Biochemist: Which surface does this minibinder cover on its target, an Lrp/AsnC family transcriptional regulator from Paludibacter?

The target is: MAHTLDKLDRKILHYISQNARTPFLEIARECNVSGAAIHQRVQKLVNQGVIRNSEFVIDQYKVGYQTCAYIGIVLKNNIEFQAVVDHIKEIPEIVECHYTTGKYAMFIKMYAKDNRHLLRLILDKISTIPGVANTETFQLSLEEIFRRQLSTFGVDEEK

The starting binder is: MLDELIEEIADVLDRYMKTGDPRDLDELRRLLEEARRRGLDIRFTVIQDPNGKVMVMYVRNLERR

A model of the two together, with the target as the first chain:
Amino acid sequence: MAHTLDKLDRKILHYISQNARTPFLEIARECNVSGAAIHQRVQKLVNQGVIRNSEFVIDQYKVGYQTCAYIGIVLKNNIEFQAVVDHIKEIPEIVECHYTTGKYAMFIKMYAKDNRHLLRLILDKISTIPGVANTETFQLSLEEIFRRQLSTFGVDEEK
Amino acid sequence: MLDELIEEIADVLDRYMKTGDPRDLDELRRLLEEARRRGLDIRFTVIQDPNGKVMVMYVRNLERR
């Protein structure tokens, strides 16, 4: 039920994935349907969980964060996972946390104001979390060289 | 204390990344050796590219037995 998307659904998703603030009336004109039809379809997509949320993409440099890093985290053992996640959730500079396979149990993304702030976060707050054995930090030289959305038509109608 | 040592490491590493001064590198090495004696193994590599200097840092807690 949740994966049955028609062509109109996929067109709506295309427009809002490029700009979440695209007016419904504009989408309606492009799709040759009524604004009410667009509204109803968007509500359906939200209710089905196809649309999870919307948010503005913010340039973190311009709000004061001069650096970004990915950090791989090795746990002392897997039983520590939830306790470590709970600590990580308390660190607002961490914006992504993933449970992974391979060498690292966890892989996180973090912003800091500058190198000094980054170093203190790594050494003071992350590496000292009970249950963390090792960390490896990769400071980004250039963030987000590009960012894009996947096609909302799937692999079948990529143009 | 370890908190004060971490703060000093952060200050000196930040200065070294900005200046490249070998005196800052020598000071940093001394501080990292002290951190290791206190149970914190910190290793880093500074990488220079066209956009500036960045680092890769490895940190391990050295637990005794």

Structural biologist: It covers a helix and a neighbouring strand. The binder's first helix lies against the target helix, meeting hydrophobic Leu119 and Leu123 and charged Arg116 and Arg120. Its second strand pairs with the target's backbone from Ala133 to Gln139. The binder has 65 residues, so every higher number here belongs to the target. All structures and effects on binding are computed predictions, not laboratory measurements.

Biochemist: The starting binder is our working design. What does D14Q+D49W+M55I do in the first trial?

Structural biologist: It is predicted to bind more weakly. Ile55, on the pairing strand, loses methionine's packing against Leu119 and Gln139 and some backbone pairing. In a loop, Trp49 trades a hydrogen bond to Ser141 for packing against Leu140 and Ser141, while Gln14 stays peripheral. The loss at 55 is a plausible cause, but no swap is isolated.

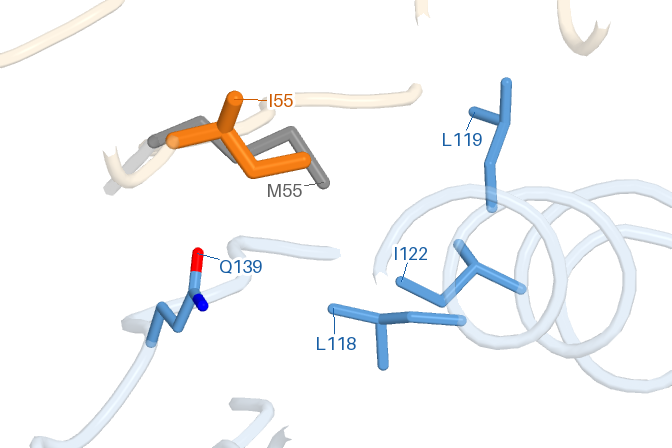
M55I is shown with the old side chain gray, the new one orange, and target residues Leu118, Leu119, Ile122 and Gln139 blue. The close-ups each come from a single predicted structure, whose polar contacts are dashed; the text follows the consensus of the predictions, so the two can differ.

Biochemist: What about M57W+Y58T+V59T, all on that strand?

Structural biologist: Computed binding goes down. Trp57 rests against Thr137 instead of Leu119, and Thr58 loses tyrosine's contacts with Asn134. Thr59 keeps Leu123 and adds a hydrogen bond to Thr135, but leaves Ser127. Backbone pairing survives, suggesting that the side chains matter too.

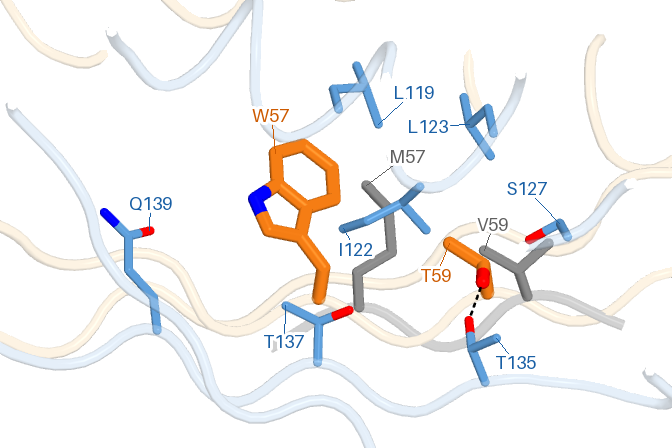
V59T and M57W are shown with target Leu119, Leu123, Thr135 and Thr137.

Biochemist: And E7W+I9W+Y58N?

Structural biologist: Predicted binding is about the same, so the working design stays. On the helix, Trp7 replaces salt bridges to Arg116 and Arg120 with packing, and Trp9 reaches Leu119. Asn58 hydrogen-bonds to Asn134 and the Thr135 backbone. Gains and losses may cancel.

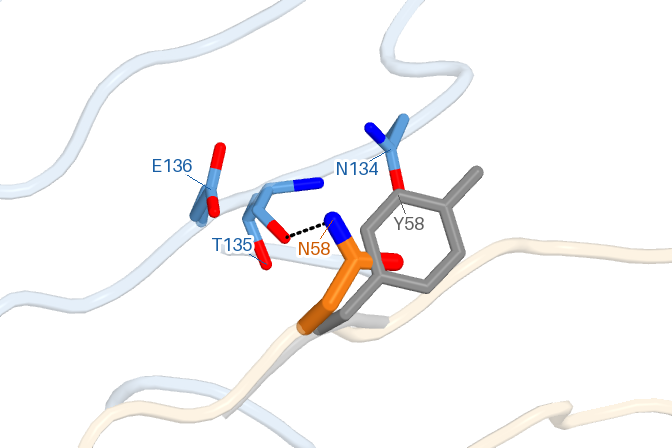
Y58N is shown with target Asn134, Thr135 and Glu136.

Biochemist: How does A10Q+N51G+V56Q fare?

Structural biologist: It gives a large predicted loss. The binder cannot be placed reliably, so its new contacts are unknown. Originally, Ala10 meets Leu119, Val56 meets Phe138, and loop residue Asn51 only grazes the target. Polar glutamines may suit those hydrophobic neighbours poorly.

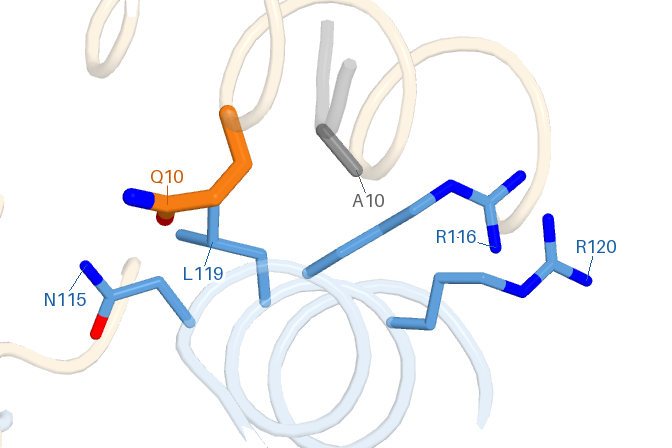
A10Q is overlaid on the earlier pose beside target Arg116, Leu119 and Arg120.

Biochemist: What does D3Q do alone?

Structural biologist: Computed binding hardly moves. The swap removes a negative charge near Asp124, early in the binder's helix, while Asp49 loses its bond to Ser141. Any relief of repulsion brings no net benefit.

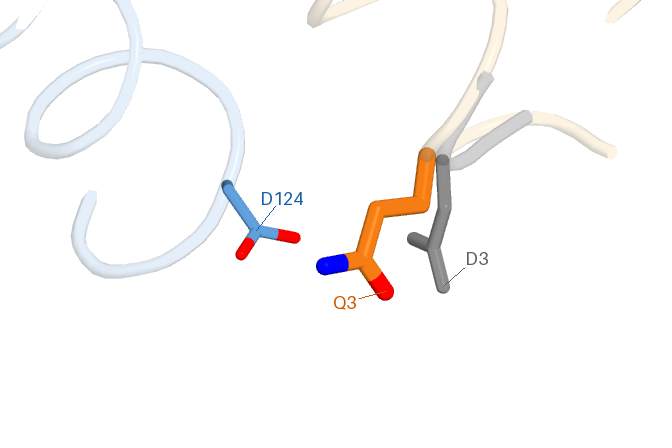
D3Q is shown with target Asp124.

Biochemist: And V59L?

Structural biologist: It is predicted to destabilize the complex. Val59 fits against Leu123 and Ser127 while its backbone pairs with Thr135. The variant's placement is uncertain, but leucine may be too long here, and it favors strands less than valine does.

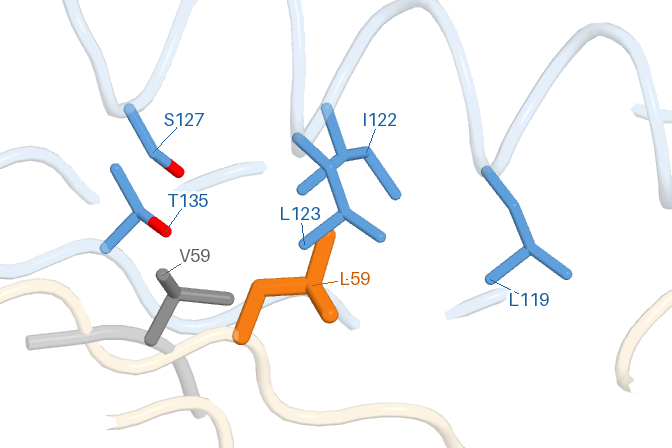
V59L is overlaid on the earlier pose beside target Leu123, Ser127 and Thr135.

Biochemist: What comes of I42Y+M55Y+N61I?

Structural biologist: This is expected to be a much weaker binder, with no dependable arrangement to inspect. Ile42, on the first strand, normally touches Leu123, and Met55 touches Leu119. Tyrosines may crowd those sites or bury their hydroxyls, while Ile61 cannot reproduce asparagine's side-chain hydrogen bonds. Any of these could contribute.

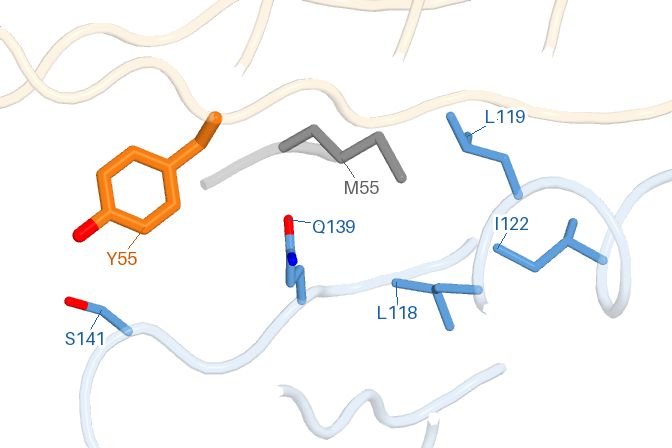
M55Y is overlaid on the earlier pose beside target Leu118, Leu119, Ile122 and Gln139.

Biochemist: What about N61A by itself?

Structural biologist: That is a predicted loss. At the end of the pairing strand, Asn61 hydrogen-bonds to the backbones of Ser127 and Val132. Alanine lacks the amide, so that end may come loose, though the modelled complex is too uncertain to show it.

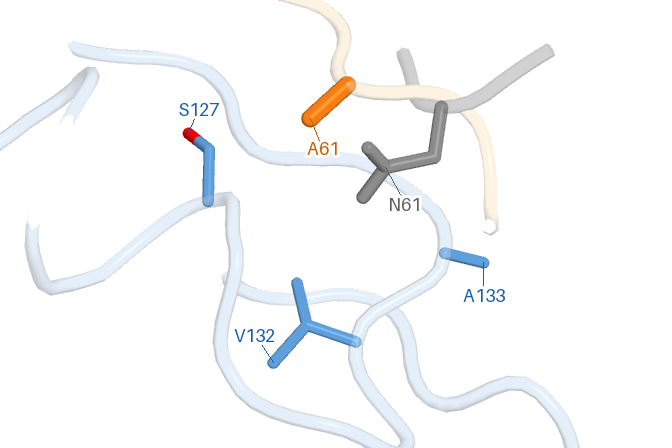
N61A is overlaid on the earlier pose beside target Ser127, Val132 and Ala133.

Biochemist: How does the trial of D11E+V54I+R60I go?

Structural biologist: Computed binding falls, and the binder shifts. Glu11 loses aspartate's salt bridge to Arg116, and Ile54 loses valine's hold on Gln139 and Ser141. Whereas Arg60 lies against Asn134, Ile60 meets Ile122 and Leu123 and pairs with Thr135, which suggests the strand slips out of register.

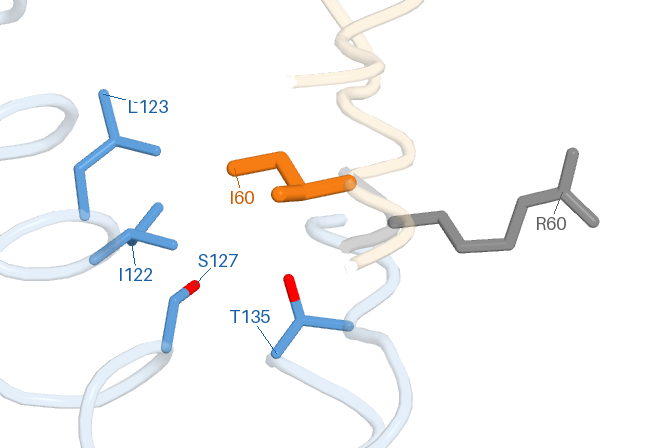
R60I is shown with the old binder overlaid on the new pose, beside target Ile122, Leu123 and Thr135.

Biochemist: And A10I?

Structural biologist: It is predicted to bind much more tightly and becomes the working design. Alanine reaches only Leu119, whereas isoleucine also contacts Arg116, Arg120 and Leu123. It probably fills a hollow lined by the leucines and the arginines' hydrocarbon stems, where a polar glutamine would be less suitable. Binder residues Asp3 and Ile6 also lose their closeness to Asp124.

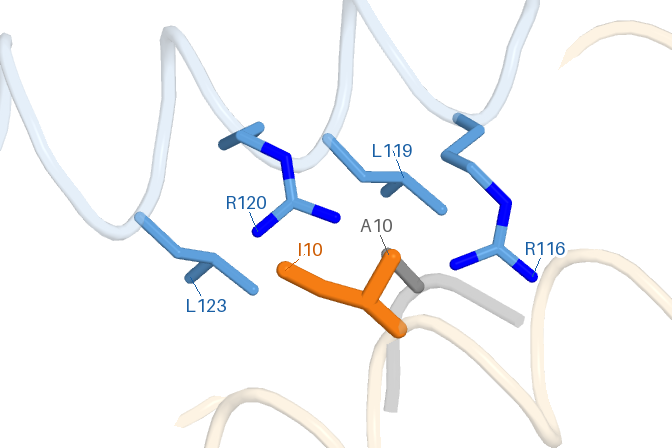
A10I is shown with target Arg116, Leu119, Arg120 and Leu123.

Biochemist: With Ile10 in place, what does M57H do?

Structural biologist: Computed binding drops sharply. Met57 nestles against Leu119 and Ile122 and pairs with Thr137, but His57 merely brushes Glu136 and Thr137. The binder shifts, and backbone pairing between Met55 and Gln139 suffers too. A flexible hydrophobic chain seems to fit here better than a rigid ring, consistent with the earlier tryptophan.

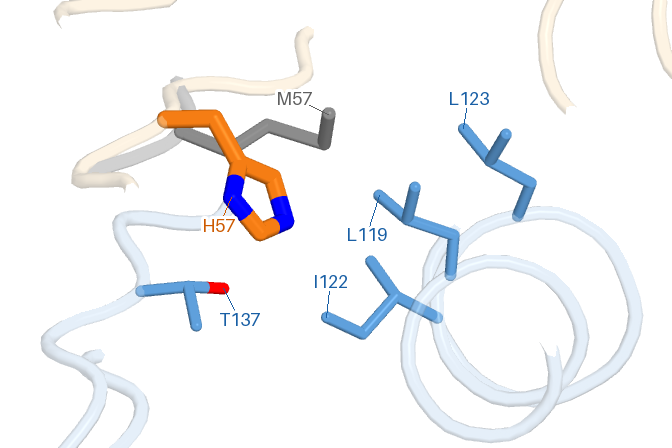
M57H is shown with target Leu119, Ile122, Leu123 and Thr137.

Biochemist: What about E7D+D49M+V56R?

Structural biologist: There is little predicted change, so these are not kept. Arg56 adds a salt bridge to Glu136 while still touching Phe138. However, the shorter Asp7 keeps only the Arg120 bridge and sits near negative Asp124, and Met49 loses the Ser141 bond. These effects may offset one another.

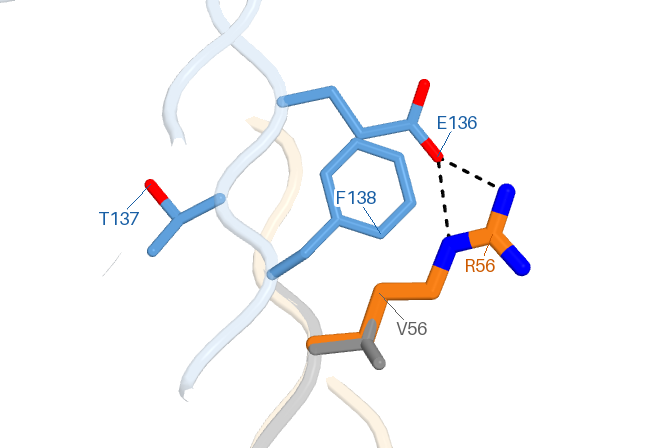
V56R is shown with target Glu136, Thr137 and Phe138.

Biochemist: And E7W+I9R+Y58H?

Structural biologist: It is predicted to destabilize the complex greatly, leaving no trustworthy placement. Glu7's salt bridges are forfeited, Arg9 adds positive charge near an arginine-bearing helix, and His58 replaces the tyrosine against Asn134. Trp7 also appears in a neutral trial, so its companions or the Ile10 background may matter.

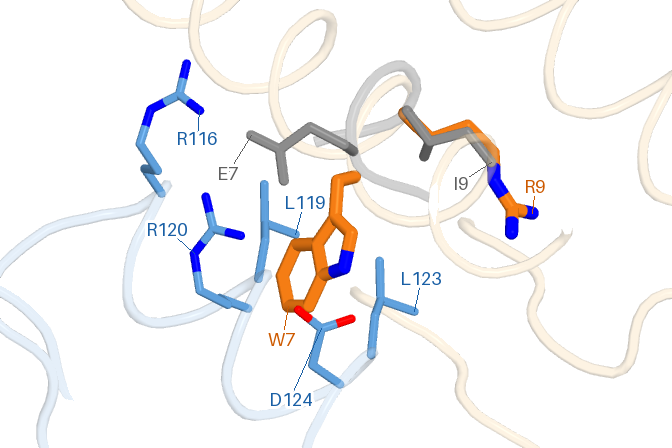
E7W and I9R are overlaid on the earlier pose beside target Arg116, Leu119, Arg120 and Leu123.

Biochemist: What does D3Q do in this background?

Structural biologist: Computed binding is again essentially level, and the swap is dropped. Unlike Asp3, which has no stable partner here, Gln3 hydrogen-bonds to Asp124, and Asn51 gains contact with Leu142. An exposed hydrogen bond may add little because water competes for it.

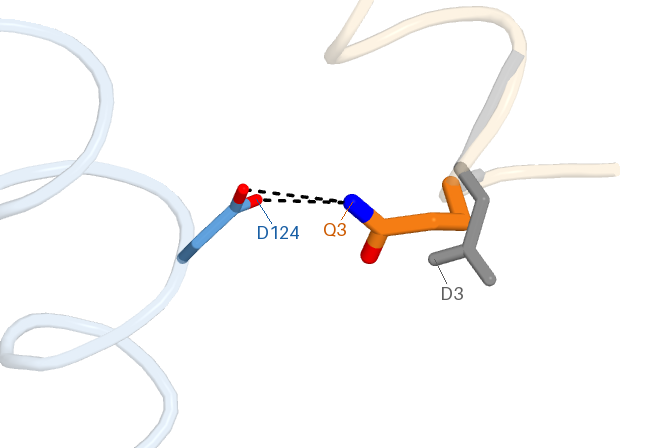
D3Q is shown beside target Asp124.

Biochemist: How about K53R+M55F+R64D?

Structural biologist: It is a predicted gain, and all three join the working design. Phe55 keeps methionine's contacts with Leu118, Leu119 and Gln139 and adds Ile122, which Met57 gives up. Asp64, in the tail, forms a salt bridge with Lys76 where arginine has no lasting partner. Arg53, like lysine, only skims Gln139. Phenylalanine reaches further than isoleucine and lacks tyrosine's hydroxyl, which may suit this hydrophobic patch, but the new charge pair could equally be responsible.

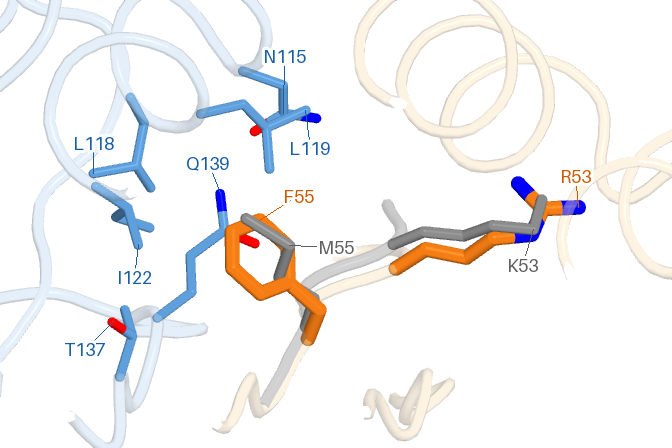
M55F and K53R are shown with target Leu118, Leu119, Ile122 and Gln139.

Biochemist: And D21E+N51K+V54Q?

Structural biologist: That is expected to be a weaker binder. Lys51 exchanges a hydrogen bond to Ser141 for a salt bridge to Glu143, and Gln54 keeps Gln139 but loses Ser141. Loop position 21 makes no persistent contact either way. Releasing Ser141 may cost more than the bridge returns.

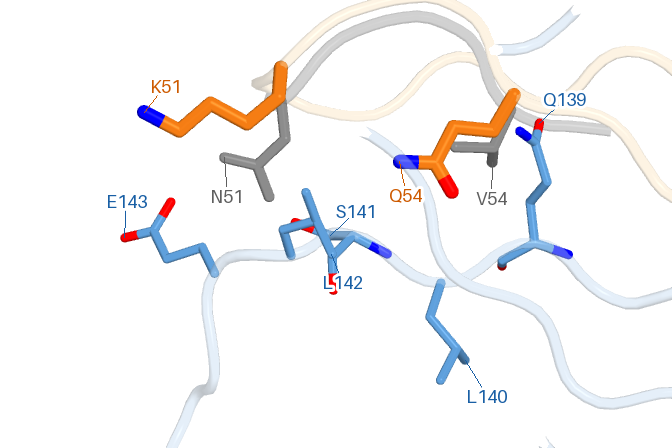
V54Q and N51K are shown with target Gln139, Ser141 and Glu143.

Biochemist: Which design is best overall?

Structural biologist: The one carrying A10I+K53R+M55F+R64D. It is predicted to bind much more tightly than the start, with a confidently modelled interface.

Its sequence is: MLDELIEEIIDVLDRYMKTGDPRDLDELRRLLEEARRRGLDIRFTVIQDPNGRVFVMYVRNLEDR

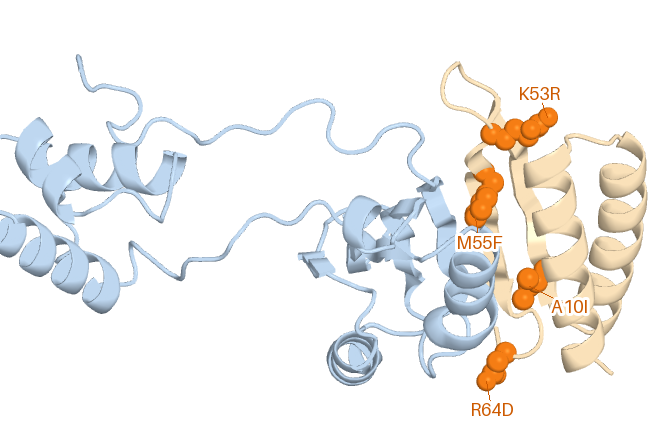
The whole final complex shows the target in pale blue, the binder in pale orange, and side chains that differ from the start as orange spheres.

Biochemist: So what does this target want from a binder?

Structural biologist: The predictions favor hydrophobic cover for the target's Leu119, Ile122 and Leu123, alongside a strand paired with its backbone. Ile10 has the clearest support. On the strand, they favor flexible Met57, compact Val59, the amide of Asn61 and, less certainly, aromatic Phe55. Around that core, the best design sets Glu7, Asp11 and Asp14 against the target's arginines, Asp64 against Lys76, and small polar loop residues against Ser141, though none is tested alone. The predictions argue against polar groups in the core, a longer side chain at 59, and swaps that disturb the strand's register. Extra polar contacts at the rim do not reliably improve computed binding.